# Side-chain replacements in a minibinder for a thioredoxin-like protein

The surface this binder covers is made of helices, neighbouring strands and loops, and mixes nonpolar side chains with charged ones. It belongs to thioredoxin domain-containing protein 17-like from Aculeata, and the sequence shown may be a single domain.

Target: MVPSMERRYVQGYEKFLEVTNLGSIQEHPDYVLFTGTKLPDTGKSWCSDCVEAEPFIEAGFADAPQDTVLLIVEVGDRAFWKDPNCPFRTDRCTRLKVLPTLVKWRTEKRLEGSILLHNWCL

Starting 68-residue binder: QEEEEEEEMSEEERRRRRRIIRLIAELLFFINIVAWLIEDGNMTEEMIERAKKKAREIIKEIIKEIAQ

Structure prediction before any mutation:
Amino acid sequence: MVPSMERRYVQGYEKFLEVTNLGSIQEHPDYVLFTGTKLPDTGKSWCSDCVEAEPFIEAGFADAPQDTVLLIVEVGDRAFWKDPNCPFRTDRCTRLKVLPTLVKWRTEKRLEGSILLHNWCL
Amino acid sequence: QEEEEEEEMSEEERRRRRRIIRLIAELLFFINIVAWLIEDGNMTEEMIERAKKKAREIIKEIIKEIAQ
């Protein structure tokens, strides 16, 4: 038995589609975190907001049931993400505007890093 | 006139504001994730009390930054 929640890691849009489009309802994640890809030099994401949010997100899930699944999606490098045609931005299911974005999968509920306050204060 | 004091205060104000924004982001991430877990029926009373304590700690840090 896993004493803590399950974390799954995928790299890039095609792998994200494979994991989310091929799974049955029992196999899909409960939550998805979209984050900037980690740099080989540092082992840290190029996305500083993503790095800063990691401990906050970990703290939020600290007491999650062990059958909870979080899918962590590294979206790609900075150039890929900054392209306005980035598929994570244009896909109707993701429509990402900012990194990090944490989604309660298959719902409209999401937490967006640096613009979270704009959405809640408006 | 010299604008060095305004630039210096603006820079310090920007750093303080960034610290406050980061603490607010921490609080919102934490509260929303916990709320999602509660909605799914997945938290015991002890878990909820730990979450409340953590939220209070973050709020105290925000108040400390605002009071400076």

All structures and outcomes here are predictions, with no measured affinities behind them. Each mutant is made from the best design so far and compared with it. Replaced residues always belong to the binder.

## N32Y

N32, in the binder's first helix, rests against target L111. How does a tyrosine fare there?

The mutant ranks worse and is set aside. Y32 still touches only L111, while binder I21 loses target L117. The ring seems to add bulk without finding a new partner.

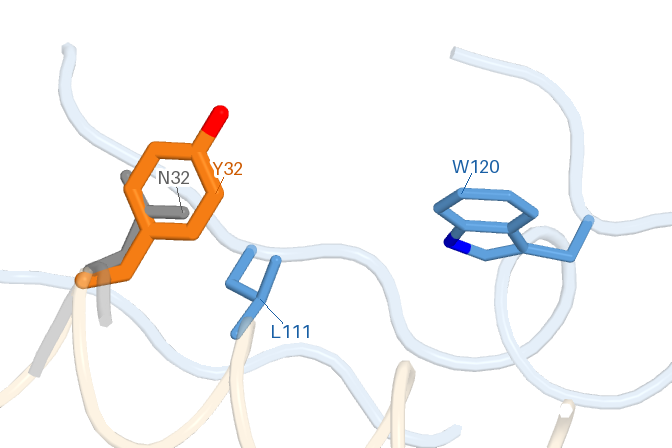
N32Y beside target L111 and W120, with the old side chain gray, the new one orange and target residues blue. Throughout, dashed lines are the polar contacts of just the one model drawn; the description keeps to bonds found in a majority of the models.

## N42K

N42 sits in a binder loop, touching target P65. What does lysine do to the prediction?

Predicted affinity is higher, and this becomes the best design so far. K42 keeps P65, reaches target T68 and forms a salt bridge with target D67, while binder A25 gains target F56. A long, positive side chain probably suits this acidic edge.

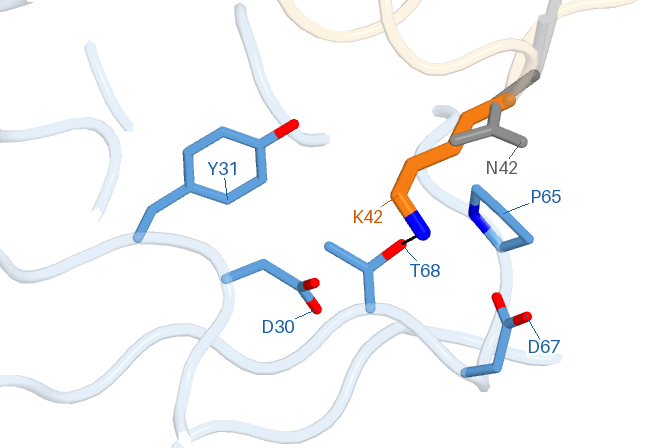
N42K with target P65, D67 and T68.

## L37I and K42F

L37, in the first helix, touches target Y31, F61 and A64, while K42 meets target P65, T68 and D67. What happens with isoleucine and phenylalanine in their places?

The pair underperforms in silico and is dropped. I37 loses Y31, F42 keeps only P65, and binder F29 loses target A53 and F56. Giving up the salt bridge is a plausible cost, but either replacement could be responsible.

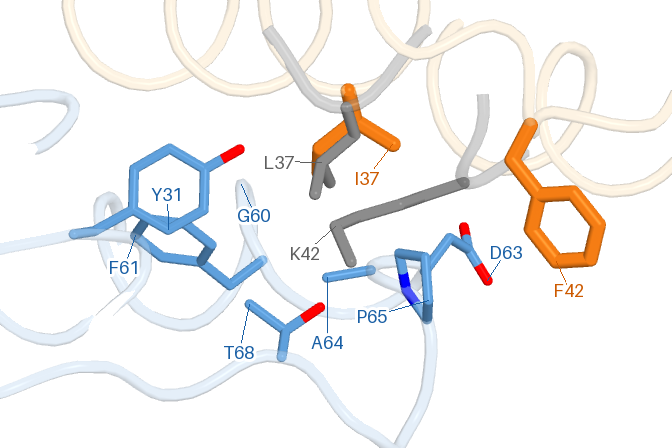
L37I and K42F with target Y31, F61, A64, P65 and T68.

## L37Y

Can tyrosine take over leucine's place against target Y31, F61 and A64?

This mutant is expected to be a weaker binder, so leucine stays. Y37 hydrogen-bonds to the backbone of target G60 and touches A64 and P65, but leaves Y31 and F61. The new bond apparently does not make up for leucine's nonpolar fit.

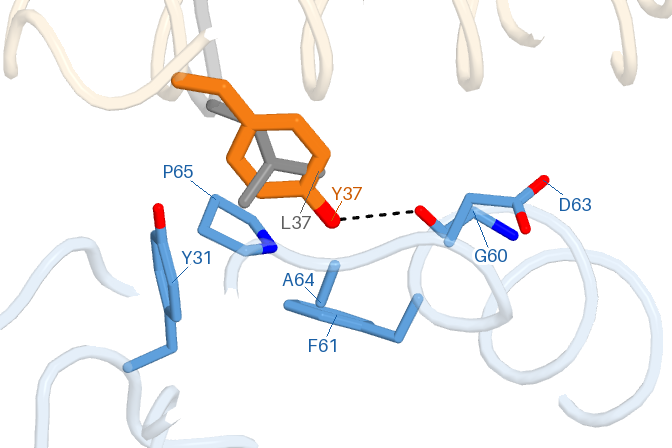
L37Y with target Y31, G60, F61, A64 and P65.

## W36E and D40E

In the first helix, W36 lies across target Y31, L102, V103, K104, K109, R110 and L111. D40 hydrogen-bonds to Y31 and pairs with K104. How do glutamates at both positions compare?

They rank far worse and are discarded. The model cannot place the binder reliably. Despite the positive target residues nearby, charge seems a poor substitute for the broad ring, though D40E may contribute too.

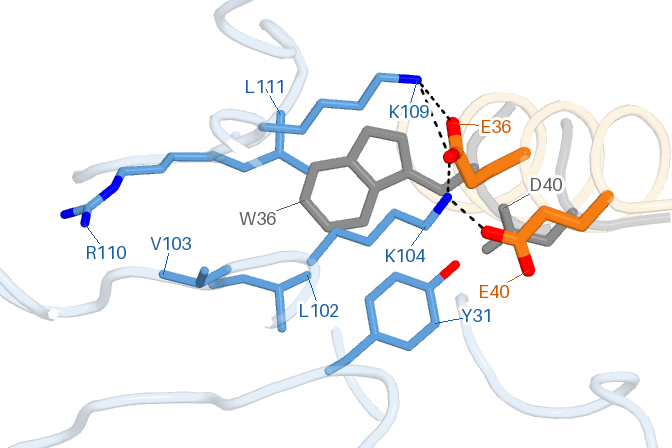
W36E and D40E with target Y31, L102, K104, K109 and L111.

## W36L and M47R

W36 spans the target strands, and M47, in the second helix, grazes target D63. What follows from leucine and arginine, respectively?

Predicted affinity is much lower, and neither is kept. R47 hydrogen-bonds to the D63 backbone and touches target P65, but L36 retains only target Y31 and K109. That shrunken footprint is the likelier cause, although the two effects are not separated.

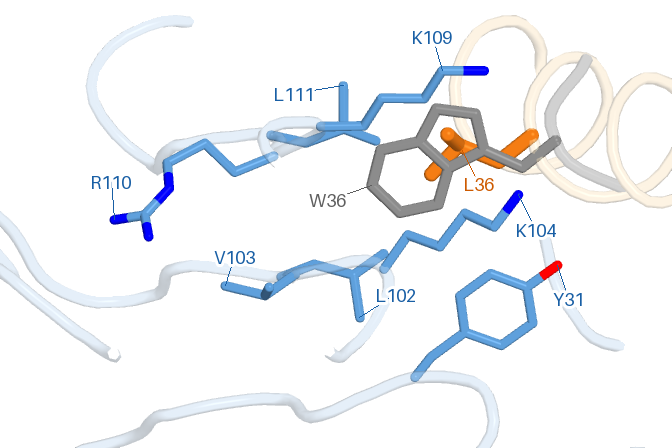
W36L with target Y31, L102, K104, K109 and L111.

## W36I

Is isoleucine, with no other change, a match for tryptophan on the strands around target L102 and L111?

The mutant underperforms badly in silico, so W36 remains. No dependable binding arrangement emerges. This single replacement suggests that being hydrophobic is not enough, and that the site needs tryptophan's large, flat surface.

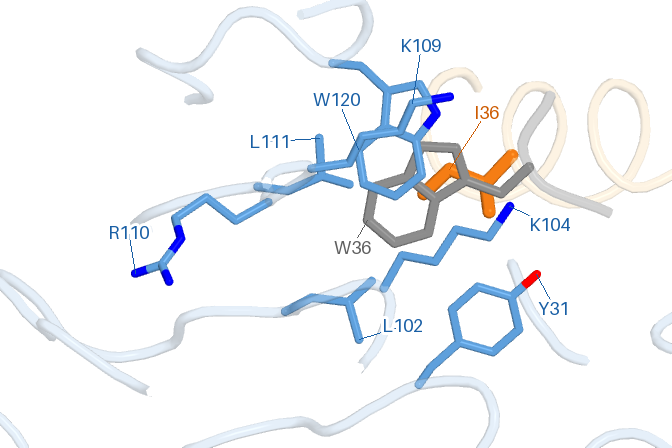
W36I with target Y31, L102, K104, K109 and L111.

## I33V and W36E

I33, in the first helix, nestles among target I57, G60, F61 and L102, a turn away from W36 on the strands. Where does a mutant with valine and glutamate at these positions rank?

It ranks far worse and is left behind. Its position on the target is uncertain. Losing tryptophan could suffice to explain this, so little can be said about valine.

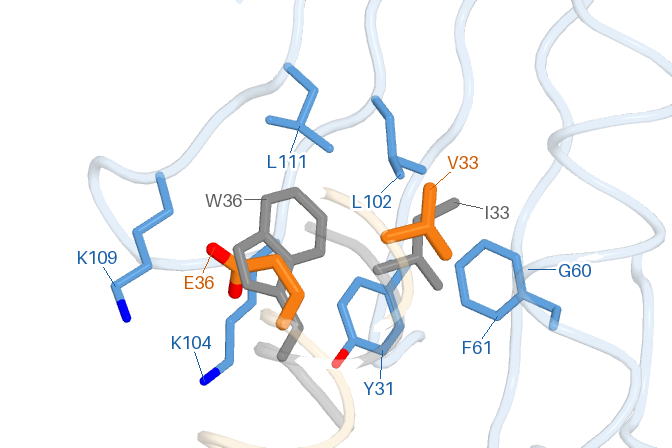
I33V and W36E with target G60, F61, L102, K104 and L111.

## I21V and W36M

I21, earlier in the first helix, touches target W120, while W36 covers the strands. How do valine and a flexible methionine perform in their places?

A much weaker binder is expected, and both are rejected. The complex again cannot be modelled with confidence. Methionine probably cannot reproduce the ring's coverage, and the effect of I21V alone is unknown.

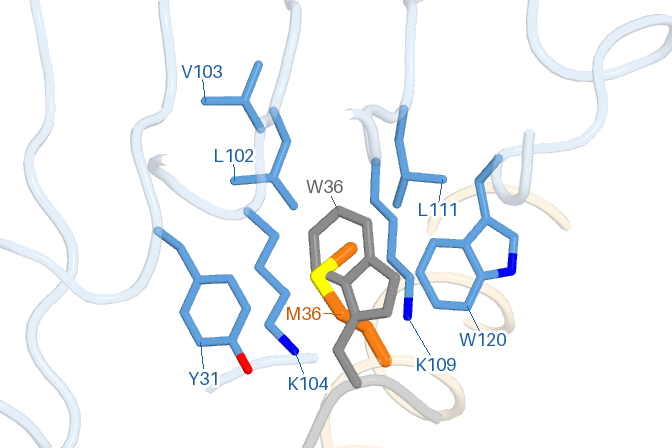
W36M with target Y31, L102, K104, K109 and L111.

## I33A

What happens when I33, surrounded by target I57, G60, F61 and L102, becomes alanine?

Predicted affinity is far lower, so isoleucine stays. The binder has no well-defined placement. A lone methyl group likely leaves this hydrophobic hollow unfilled.

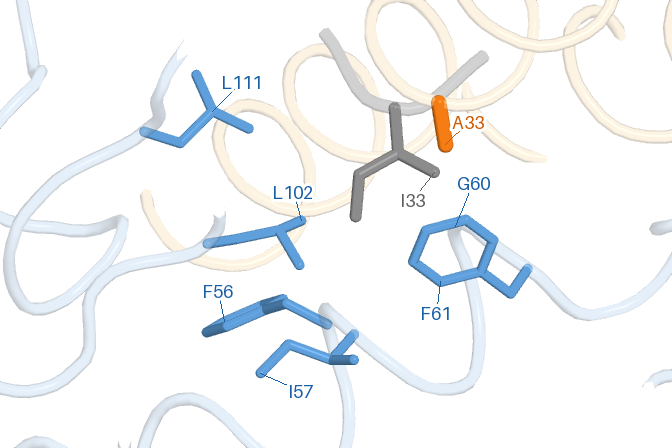
I33A with target I57, G60, F61 and L102.

## E26Q

E26, in the first helix, leans on target F56. Does its neutral counterpart change the ranking?

The mutant ranks far worse and is not kept. Q26 still touches F56, but binder I21 loses target W120, binder A25 loses F56, and binder D40 loses its hydrogen bond to target Y31. These scattered changes do not clearly explain so large a drop.

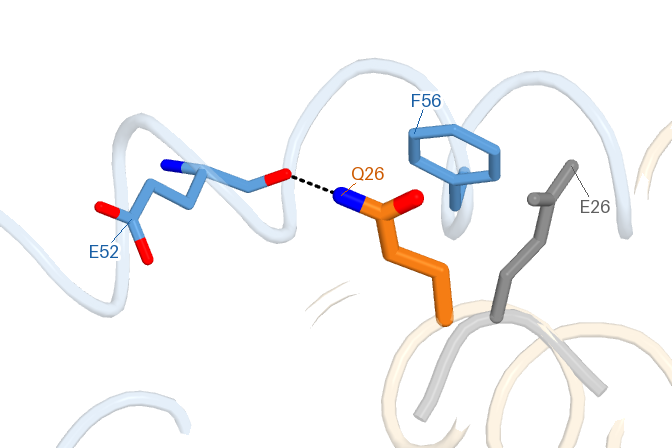
E26Q with target E52 and F56.

## K54E

K54, in the second helix, makes no lasting contact with the target. What does reversing its charge do?

The mutant underperforms by a wide margin in silico, and lysine is retained. E54 has no consistent partner either, while binder A25 and F29 lose target F56. Direct contacts offer no explanation, though extra negative charge may be unwelcome opposite the target's acidic residues.

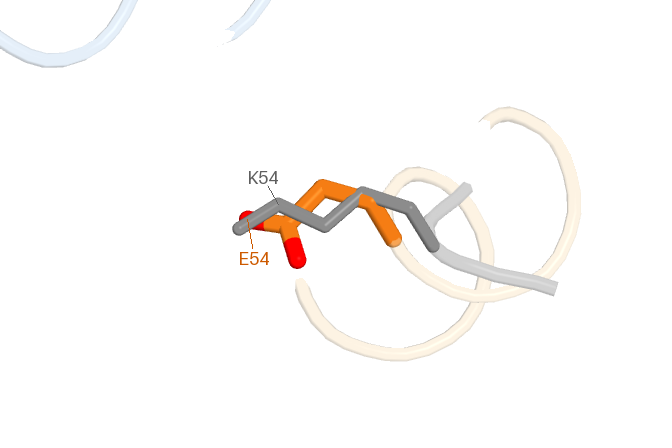
K54E, with no target residue close enough to be drawn.

## F29L

F29, in the first helix, fits among target A53, F56, I57, L111 and G113. How does leucine compare?

It is expected to give a far weaker binder, so F29 stays. L29 keeps F56, I57 and L111 but misses A53 and G113. The aromatic ring probably fills the space beside these small residues more completely.

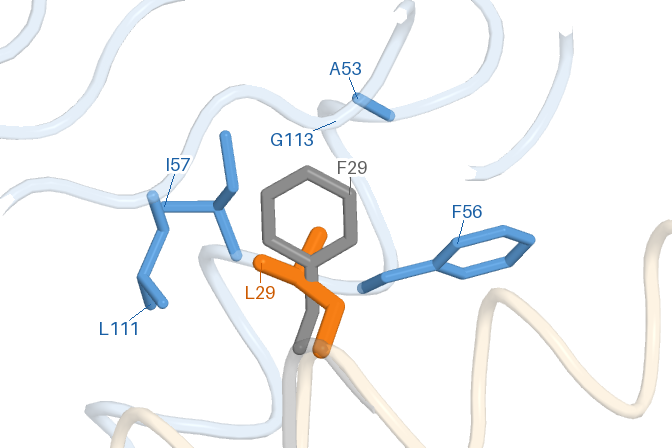
F29L with target A53, F56, I57, L111 and G113.

## M47E

M47 only brushes target D63. What is the effect of glutamate here?

Predicted affinity is much lower, and methionine is kept. E47 makes glancing contact with D63 and target P65, while binder K42 loses target D67 and T68. Repulsion from the acidic loop is a reasonable inference.

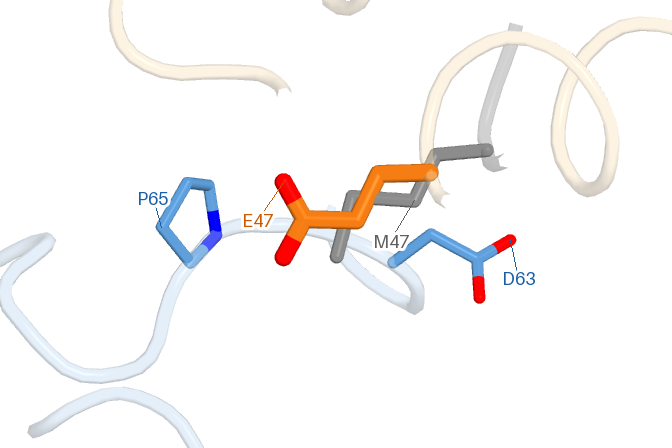
M47E with target D63 and P65.

## A25M and M43L

A25, in the first helix, touches target F56 and L117, while M43, in the loop, has no regular target partner. What do methionine at 25 and leucine at 43 bring?

The mutant outperforms in silico and becomes the best design so far. M25 keeps both of alanine's partners, L43 reaches target D63, and binder M47 settles against D63 too. Fuller packing may be the reason, but neither replacement can be credited alone.

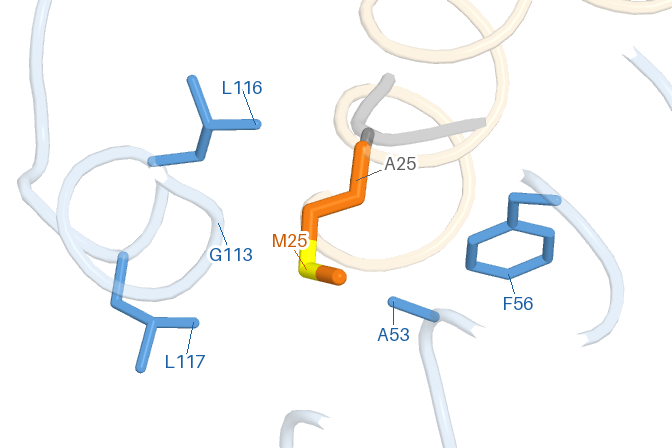
A25M with target A53, F56, G113, L116 and L117.

## E26G

E26 rests on target F56. What if its side chain is removed altogether?

This mutant ranks better and is carried forward. G26 hardly meets F56, and binder M25 loses it, but binder I58 gains it and binder F29 reaches target P100. The extra room may let the helices settle differently. Removing the charge is unlikely to be the whole explanation, since glutamine did that too, albeit in an earlier design.

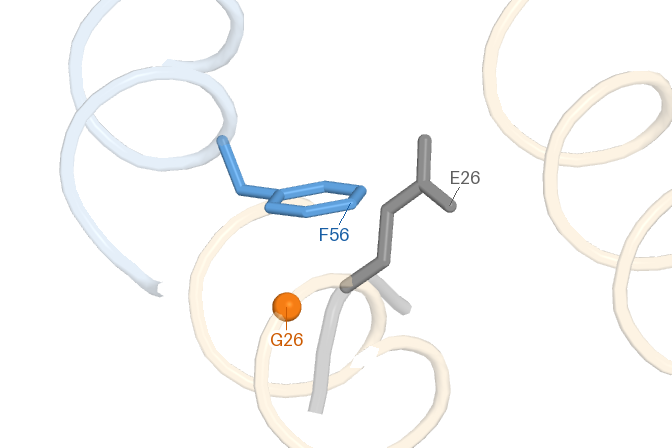
E26G beside target F56.

## F29Q and R50K

F29 now touches target A53, I57, P100, L111, G113 and L116. R50, in the second helix, forms a salt bridge with target D63. How do glutamine and lysine fare in their places?

They rank far worse and are dropped. K50 preserves the salt bridge, whereas Q29 holds only L116. This points toward the lost ring, though R50K is not tested alone.

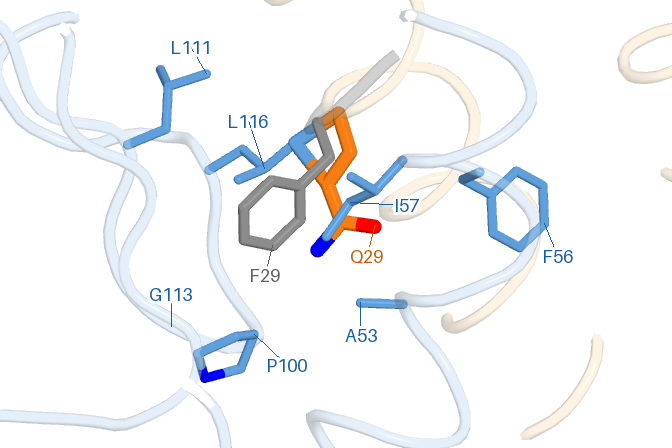
F29Q with target A53, I57, P100, L111, G113 and L116.

## M25L and I33D

M25 now lies against target D49, A53, G113 and L117, and I33 against target I57, G60, F61 and L102. What is predicted for leucine at 25 with aspartate at 33?

A much weaker binder is expected, and the pair is discarded. No trustworthy complex is obtained. Burying a charge in the hydrophobic hollow is probably costly, while leucine's share remains unknown.

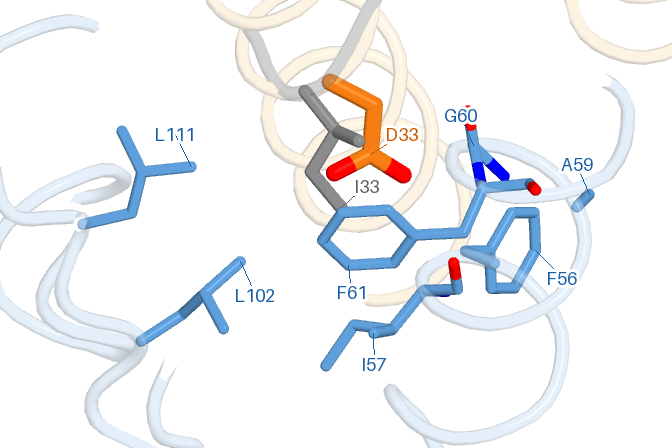
I33D, laid onto the earlier design's pose, with target I57, G60, F61 and L102.

## F29I and I33H

F29 and I33 occupy adjoining spaces, both touching target I57. How does the design respond to isoleucine and histidine, respectively?

It underperforms severely in silico, so both original residues stay. The model finds no convincing placement. A smaller side chain at 29 and a polar one at 33 could each spoil the nonpolar fit.

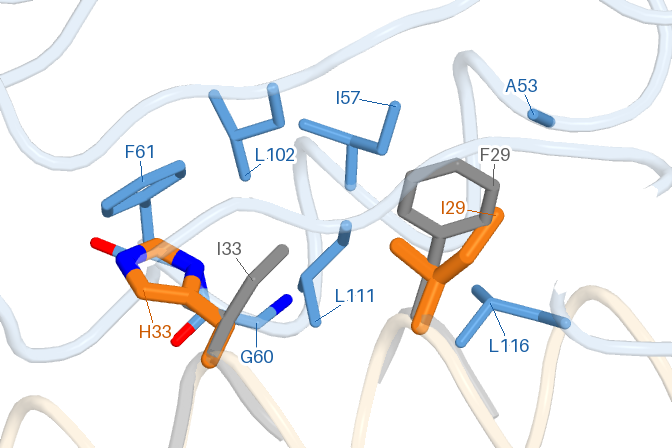
F29I and I33H, laid onto the earlier design's pose, with target A53, I57, F61, L102 and L111.

## The final design

The best design overall carries A25M, E26G, N42K and M43L. It ranks far better than the start, and its interface is predicted with confidence.

Final binder: QEEEEEEEMSEEERRRRRRIIRLIMGLLFFINIVAWLIEDGKLTEEMIERAKKKAREIIKEIIKEIAQ

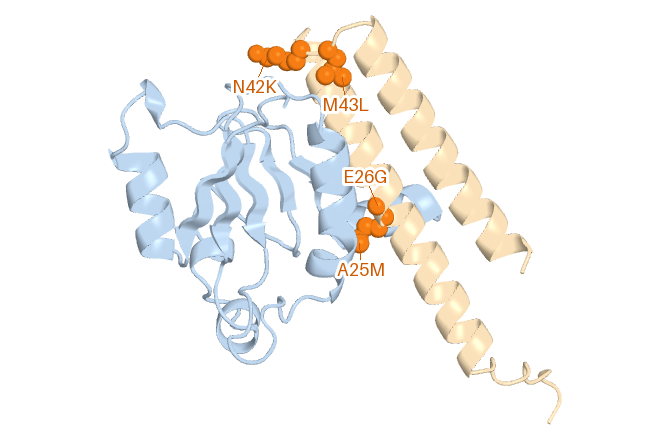
The final complex, with the target pale blue, the binder pale orange and side chains that differ from the start as orange spheres.

## What this target wants from a binder

The predictions favor a hydrophobic face on the binder's first helix. It needs phenylalanine at 29 between target A53 and L111, isoleucine at 33 against target I57, F61 and L102, and tryptophan at 36 across the strands. Leucine is preferred at 37, beside target F61 and A64.

Around this core, they favor glycine at 26, methionine at 25 together with leucine at 43, and lysine at 42, although its salt bridge to target D67 is absent from the final model. Binder R22, E39, D40 and R50 pair with target E52, K109, K104 and D63, respectively, but none is tested alone.

The predictions argue against smaller or polar side chains at 29, 33 and 36, tyrosine at 32 or 37, glutamine at 26, and glutamate at 47 or 54.